Side-chain swaps in an antibody Fv against a bacterial prophage protein

The target is a bacterial prophage protein: MSDMQLIDAQCRVEQAQALLSIWLEGTKASERDMQLICALISLLQDVPETIKTADEELADYVLRAHREKRQ

The starting Fv, numbered sequentially along each chain: VH: EVQLVESGGGLVQPGGSLRLSCAASGFTFSDYAMVWVRQAPGKGLEWVAFIMRSGRVKYYADTMKGRFTISRDNSKNTLYLQMNSLRAEDTAVYYCTRTHIWRSSLNVWGQGTLVTVSS VL: DIQMTQSPSSLSASVGDRVTITCSASSSINLRYWYQQKPGKSPKPWIYRTSQLASGVPSRFSGSGSGTDFTLTISSLQPEDFATYYCQHTPFPKWTFGQGTKVEIK

Predicted structure:
Amino acid sequence: MSDMQLIDAQCRVEQAQALLSIWLEGTKASERDMQLICALISLLQDVPETIKTADEELADYVLRAHREKRQ
Amino acid sequence: EVQLVESGGGLVQPGGSLRLSCAASGFTFSDYAMVWVRQAPGKGLEWVAFIMRSGRVKYYADTMKGRFTISRDNSKNTLYLQMNSLRAEDTAVYYCTRTHIWRSSLNVWGQGTLVTVSS
Amino acid sequence: DIQMTQSPSSLSASVGDRVTITCSASSSINLRYWYQQKPGKSPKPWIYRTSQLASGVPSRFSGSGSGTDFTLTISSLQPEDFATYYCQHTPFPKWTFGQGTKVEIK
């Protein structure tokens, strides 16, 4: 193997997001750590939704290409 | 049906206080972050405040810091904005909006409530 | 601290015209949203993540861009497109809007 599939990449980012949410809400982090957490949140915003959209568009493209070959 | 309904706007004198409420329905309120956005008459949109799902983490626009307090009561599905030391510049329609920490679009908006700060 | 500037501030165009609204950020951004607001109404989500149309948005609308500049385009303007359009970016935990572009139909 093994290439990471888009759904696997999406899941890894979602896991990182969950960890960052817990960290932001539940810790007495230093001001610098809070700034770092906020920067990471900014970097990962909408990434799972973008991956999901891309995966859905690829699936649609593949289905149309397959249908056109059978004709 | 997903709804946000603001209330509590009105006429208030400079230096006064006002508390806005936003009633949420049709979705699990405690799963979402919430935002207040305001719009002065004939002007653009301006961010006021943000609050995370639990209500513990809050952020404010610099111009509101120290005067406005965002809060939420998840048992009542209600978002609040406490506005103190009001100024004429605070005259605006105040919108309650729904967002998520990981999806930053403001995907549901209330109808707004008008706050007028005038002598 | 990213500033967002929309261009033009207002425009007047005829039904059927191609209309382009530009939003420029003071530094490179990746998260780009658009909202439509009609007079007396609250804003509606219009375009997500640069180019994804919100539910119910007509296909004559499109979004594109990268780096500091991104656009909303209406391929053939219709009377119901009279509105003000706002761009938005949020570098968490801050939220930034463009000043708005008012589109008027002649």

All structures and binding effects here are computed, and would need experiments to confirm them.

Mutant 1. The swap is VH W102→H, in CDR-H3. The tryptophan lies against target Q17, L20, I41 and L44, hydrogen-bonds to S21 and pairs backbone to backbone with D46. The mutant's predicted affinity rises above that of the starting Fv, so it becomes the parent. Histidine gives up the leucines but keeps the rest and adds a hydrogen bond to the Q17 backbone. A compact, polar ring may suit this partly polar site better.

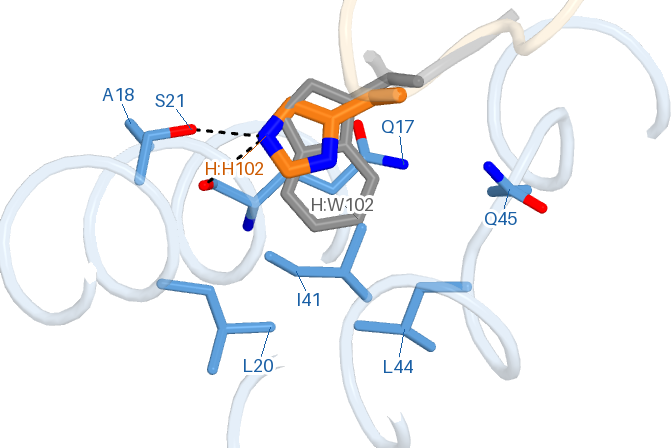
VH W102→H near target Q17, S21 and I41, with the old side chain gray, the new one orange and target residues blue. Here and below, any dashes link polar atoms that lie close in one sampled model; the description keeps to bonds found in a majority of the models.

Mutant 2. VH S54→Y replaces a CDR-H2 serine that hydrogen-bonds to target E25. Predicted binding stays put, and the parent keeps serine. Tyrosine rests against E25 instead, apparently an even trade of a hydrogen bond for surface contact.

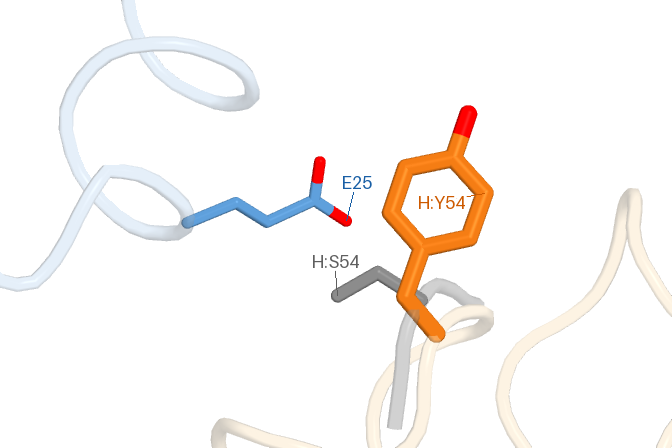
VH S54→Y beside target E25.

Mutant 3. VH R56→K changes a CDR-H2 arginine that hydrogen-bonds to the backbone of target E25. Binding is predicted to be unaffected, so arginine stays. Lysine only grazes E25, which suggests that the bond contributes little, or that keeping the positive charge is enough.

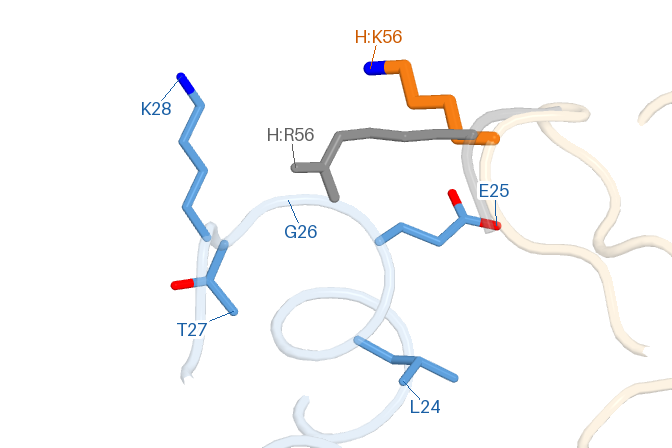
VH R56→K alongside target L24 through K28.

Mutant 4. VL T90→Y enlarges a CDR-L3 residue that only brushes target Q45. It yields a looser binder in the model and is dropped. The tyrosine does lie against Q45, but fitting so large a ring may cost more than the contact returns.

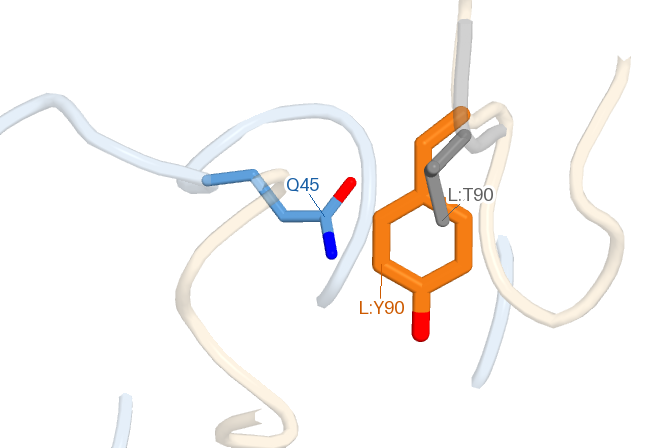
VL T90→Y next to target Q45.

Mutant 5. This combines VH M52→F, VH R53→H and VL P91→T. In CDR-H2, M52 sits against target L24 and E25 while R53 skims E25; in CDR-L3, P91 skims target S42. Predicted affinity stays level with the parent's, and none is kept. Phenylalanine extends its contact to target S21, while the other two remain marginal. Small effects could be cancelling.

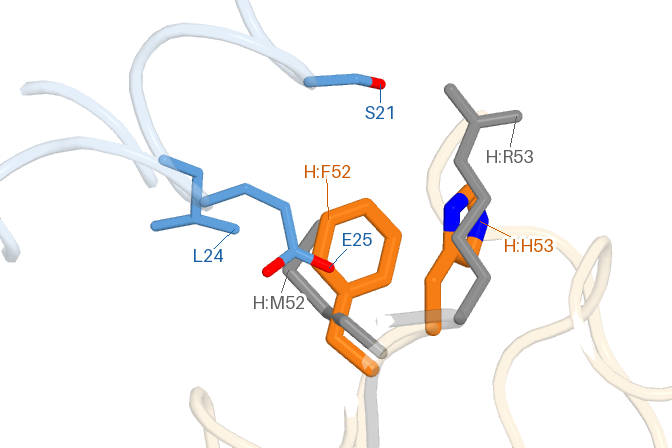
VH M52→F and R53→H with target S21, L24 and E25.

Mutant 6. Three VH arginines change together: R53→K, R56→Y and R103→Y. R53 is at the fringe of target E25, R56 bonds to that residue's backbone, and R103, in CDR-H3, forms a salt bridge with target E49. Computed binding goes down, and the parent stands. K53 bonds to E25 through backbone, and Y56 finds no stable partner. Y103 moves to target S21, I41 and Q45, while VH H102 loses its hold on S21 and I41. The lost salt bridge and disturbed histidine are plausible causes, though no swap is tested alone.

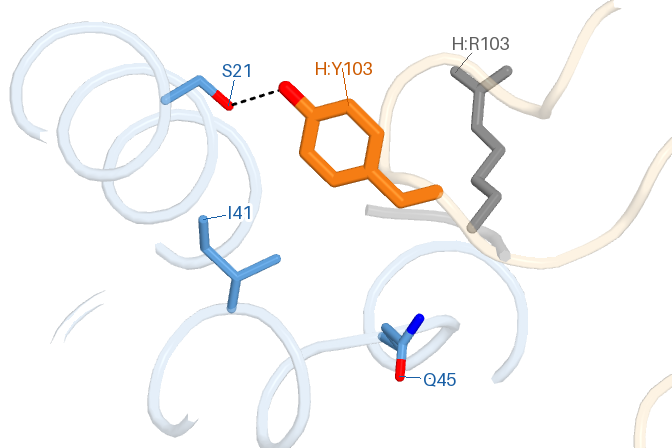
VH R103→Y near target S21, I41 and Q45, with the old binder laid onto the new pose.

Mutant 7. VH S104→F replaces a CDR-H3 serine that hydrogen-bonds to target D46. Predicted binding suffers, so serine stays. The ring settles against target Q45 but cannot replace that bond. Although new polar contacts appear elsewhere, the bonds from VH H102 to target S21 and from VL F92 to target S42 disappear. The bulk probably unsettles its neighbours.

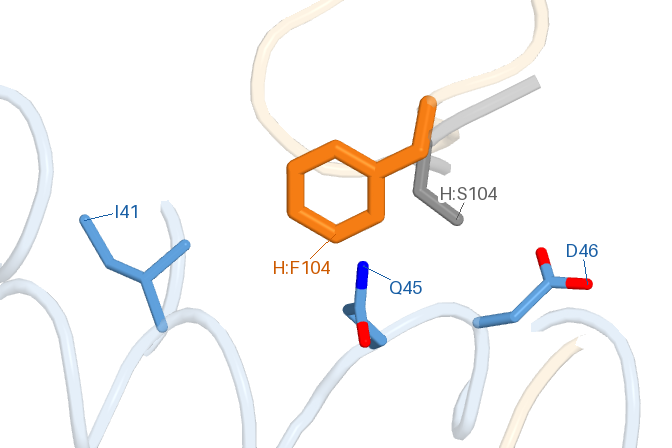
VH S104→F among target I41, Q45 and D46.

Mutant 8. VH H102→W comes with VL N30→F in CDR-L1 and VL Q52→M in CDR-L2. The histidine engages target Q17, S21, I41 and D46, whereas N30 has no lasting contact and Q52 just reaches target T53. The set yields a weaker binder by prediction and is discarded. Tryptophan regains target L20 and L44 but loses the Q17 backbone bond; F30 grazes target S42 and L43, and M52 leans on T53. This agrees with mutant 1, though the VL swaps may share the blame.

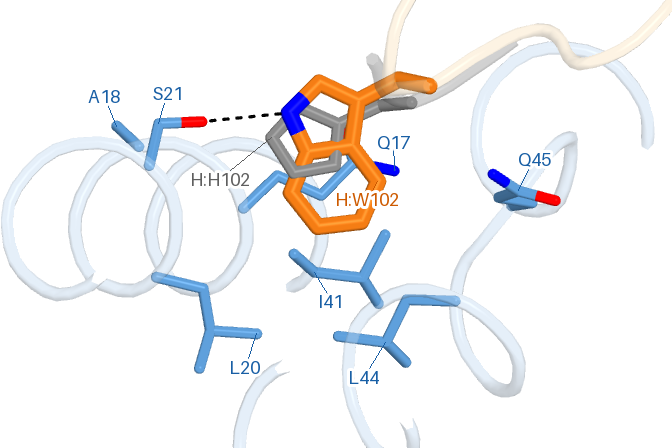
VH H102→W among target Q17, L20, S21, I41 and L44.

Mutant 9. VL P91→H alters the proline at the edge of target S42. Modelled affinity remains level with the parent's, and the swap is not adopted. Histidine is just as peripheral, with no new interaction to offer.

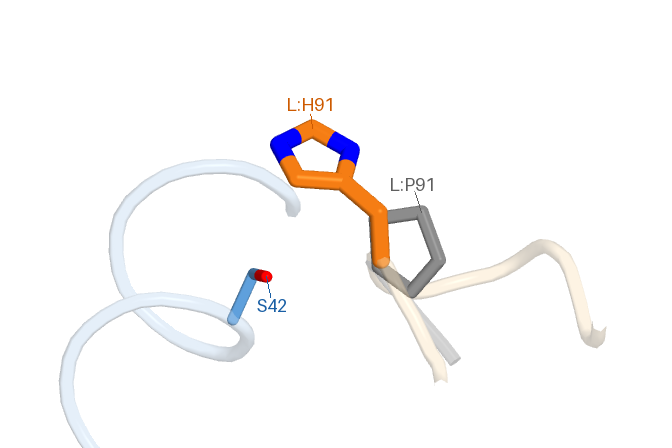
VL P91→H near target S42.

Mutant 10. The swaps are VH R56→N, VL Y33→W and VL F92→Y. R56 bonds to the backbone of target E25, and Y33, in CDR-L1, to target D46. F92, in CDR-L3, covers target L24, C38, I41 and S42, with a backbone hydrogen bond to S42. Binding drops in the prediction, and all three are set aside. Asparagine preserves its bond, but W33 merely lies against D46, and Y92 exchanges L24 for target Q45 and loses the S42 bond. A hydroxyl may be unwelcome on this largely hydrophobic patch, though the effects cannot be separated.

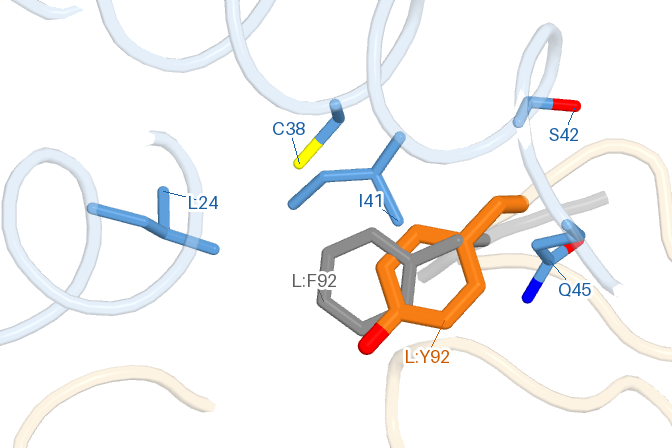
VL F92→Y with target L24, C38, I41, S42 and Q45.

Mutant 11. VL Q52→R lengthens and charges the residue that skims target T53. Binding is expected to be unaffected, and glutamine stays. Arginine reaches target E57 for a salt bridge, while VH R56 loses its bond to target E25. The new ion pair may be too exposed to water to count for much.

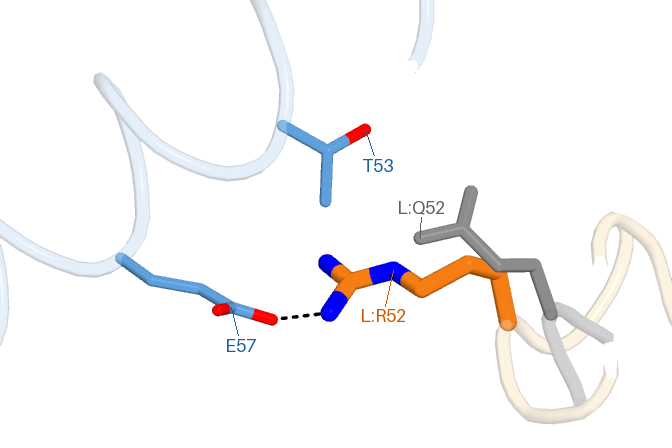
VL Q52→R near target T53 and E57.

Mutant 12. VL T90→N revisits the threonine that brushes target Q45. It yields a predicted binder equivalent to the parent and is not carried forward. Asparagine hydrogen-bonds to Q45 without evident benefit. Taken with mutant 4, this suggests the position tolerates small polar residues better than a large ring.

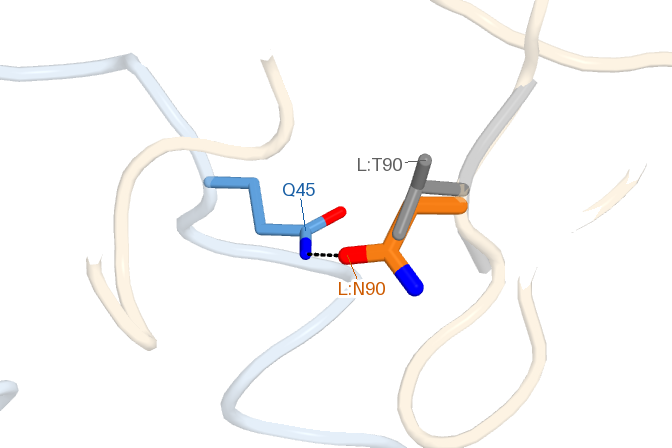
VL T90→N beside target Q45.

Mutant 13. This combines VH M52→F, VH Y59→R and VL Y33→Q. M52 rests on target L24 and E25; Y59, in CDR-H2, lightly touches target L24, M34 and C38; and Y33 hydrogen-bonds to target D46. Predicted affinity climbs above the parent's, and all three go into the new parent. F52 adds target S21, R59 forms a salt bridge with target E31, and Q33 withdraws to the fringe of D46. VH S104 gains a backbone bond to D46, and VH R56 bonds to the backbones of target L24 and T27. This mutant alone cannot apportion the credit.

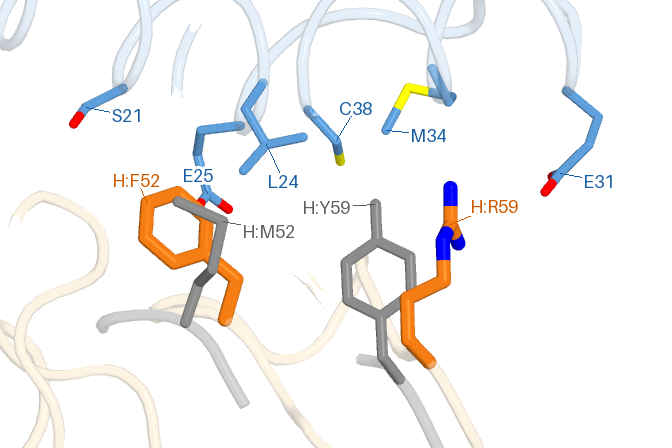
VH M52→F and Y59→R with target S21, L24, E25, E31, M34 and C38.

Mutant 14. VL P91→Q again changes the proline skimming target S42. Computed binding goes up, making this the parent. Glutamine hardly meets S42 either, and VH I101 no longer lies against target I41, so the contacts do not explain the gain.

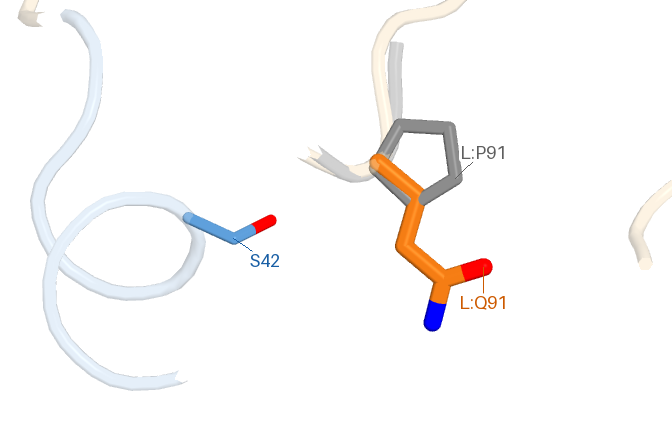
VL P91→Q near target S42.

Mutant 15. VL Q91→T shortens that glutamine, still only marginally in touch with target S42. Predicted binding is essentially unchanged, and glutamine is retained. Threonine is equally marginal, and VH R56 loses its bond to the target T27 backbone. The earlier gain seems not to require glutamine specifically.

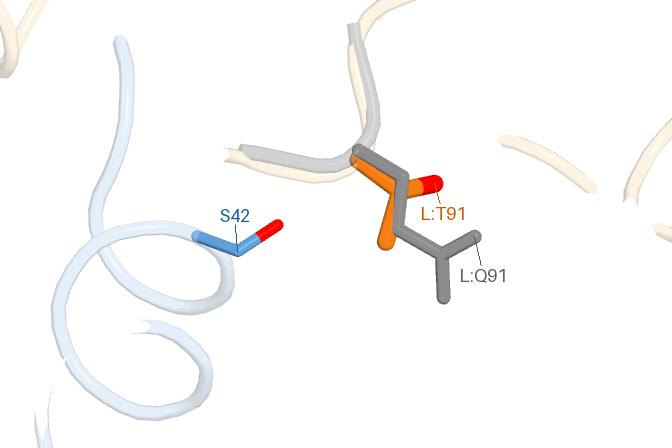
VL Q91→T near target S42.

Mutant 16. VH R59→Y restores the original tyrosine in place of an arginine that, in the current parent, lies against target M34. The model gives a binder on a par with the parent, so arginine stays. Tyrosine contacts target C38 instead, and VH I101 returns to target I41. Arginine is therefore unlikely to be essential to the gain in mutant 13.

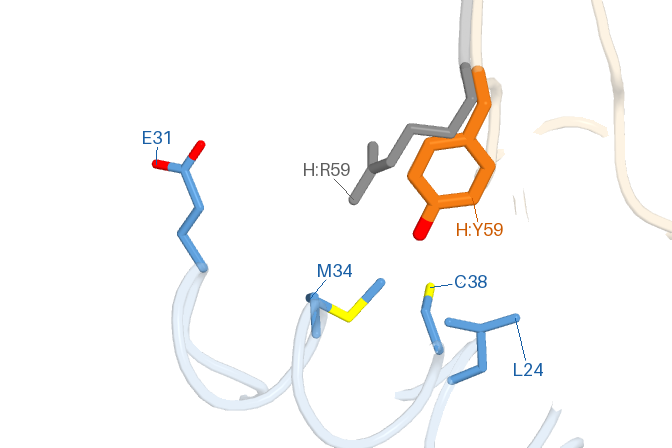
VH R59→Y among target L24, E31, M34 and C38.

Mutant 17. VL Q33→Y restores the tyrosine where glutamine only grazes target D46. Predicted affinity sinks below the parent's, and glutamine is kept. Tyrosine recovers its hydrogen bond to D46, but VH R103 and S104 lose their backbone bonds to target Q45 and D46, respectively. This isolates a benefit of glutamine, probably that it lets CDR-H3 sit closer to the target loop.

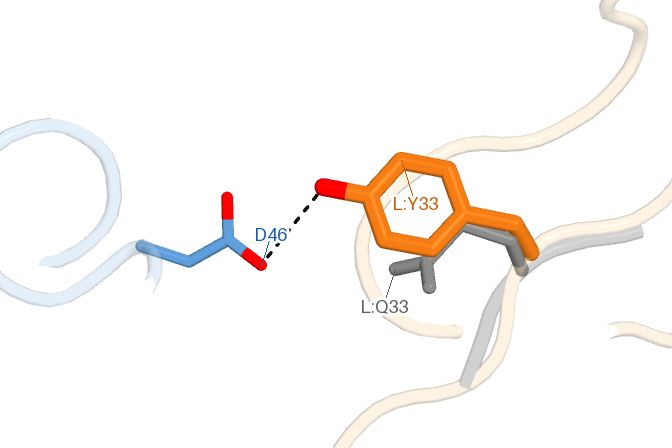
VL Q33→Y beside target D46.

The best design is mutant 14, carrying VH M52→F, Y59→R and W102→H with VL Y33→Q and P91→Q. It is predicted to bind far better than the starting Fv, with a confidently modelled interface.

Its sequence is: VH: EVQLVESGGGLVQPGGSLRLSCAASGFTFSDYAMVWVRQAPGKGLEWVAFIFRSGRVKRYADTMKGRFTISRDNSKNTLYLQMNSLRAEDTAVYYCTRTHIHRSSLNVWGQGTLVTVSS VL: DIQMTQSPSSLSASVGDRVTITCSASSSINLRQWYQQKPGKSPKPWIYRTSQLASGVPSRFSGSGSGTDFTLTISSLQPEDFATYYCQHTQFPKWTFGQGTKVEIK

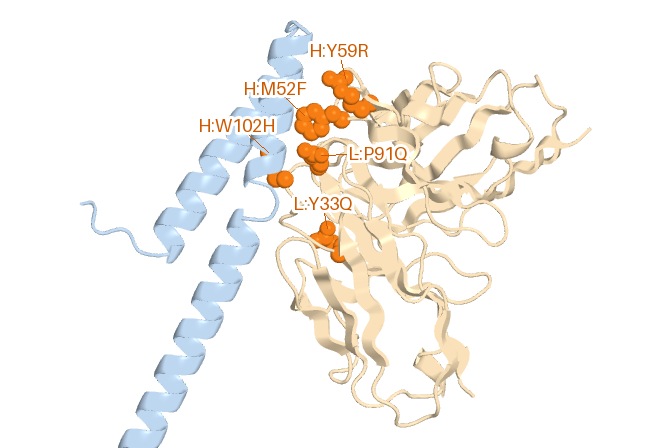
The final complex, with the target pale blue, the binder pale orange and side chains that differ from the start as orange spheres.

The predictions favor a binder that grips the target's Q45–D46 loop through hydrogen bonds from VH I101 to S104, many of them involving backbone. They prefer histidine to tryptophan at VH 102, facing target Q17 and S21, and support keeping arginine at VH 103 for target E49 and a small hydroxyl at VH 104 for D46. At VL 33, glutamine does better than tyrosine despite making less contact itself.

Around that core, VL F92 and P93 supply nonpolar surface for the patch at target C38 and I41, while VH F52 and V57 cover target L24. VH 54, 56 and 59 and VL 52 each accept an alternative without predicted benefit. At VL 91, glutamine or threonine serves, for reasons the contacts leave open. The predictions argue against large aromatics at VH 104 and VL 90, and against adding a peripheral contact at the expense of the bonds that CDR-H3 already makes.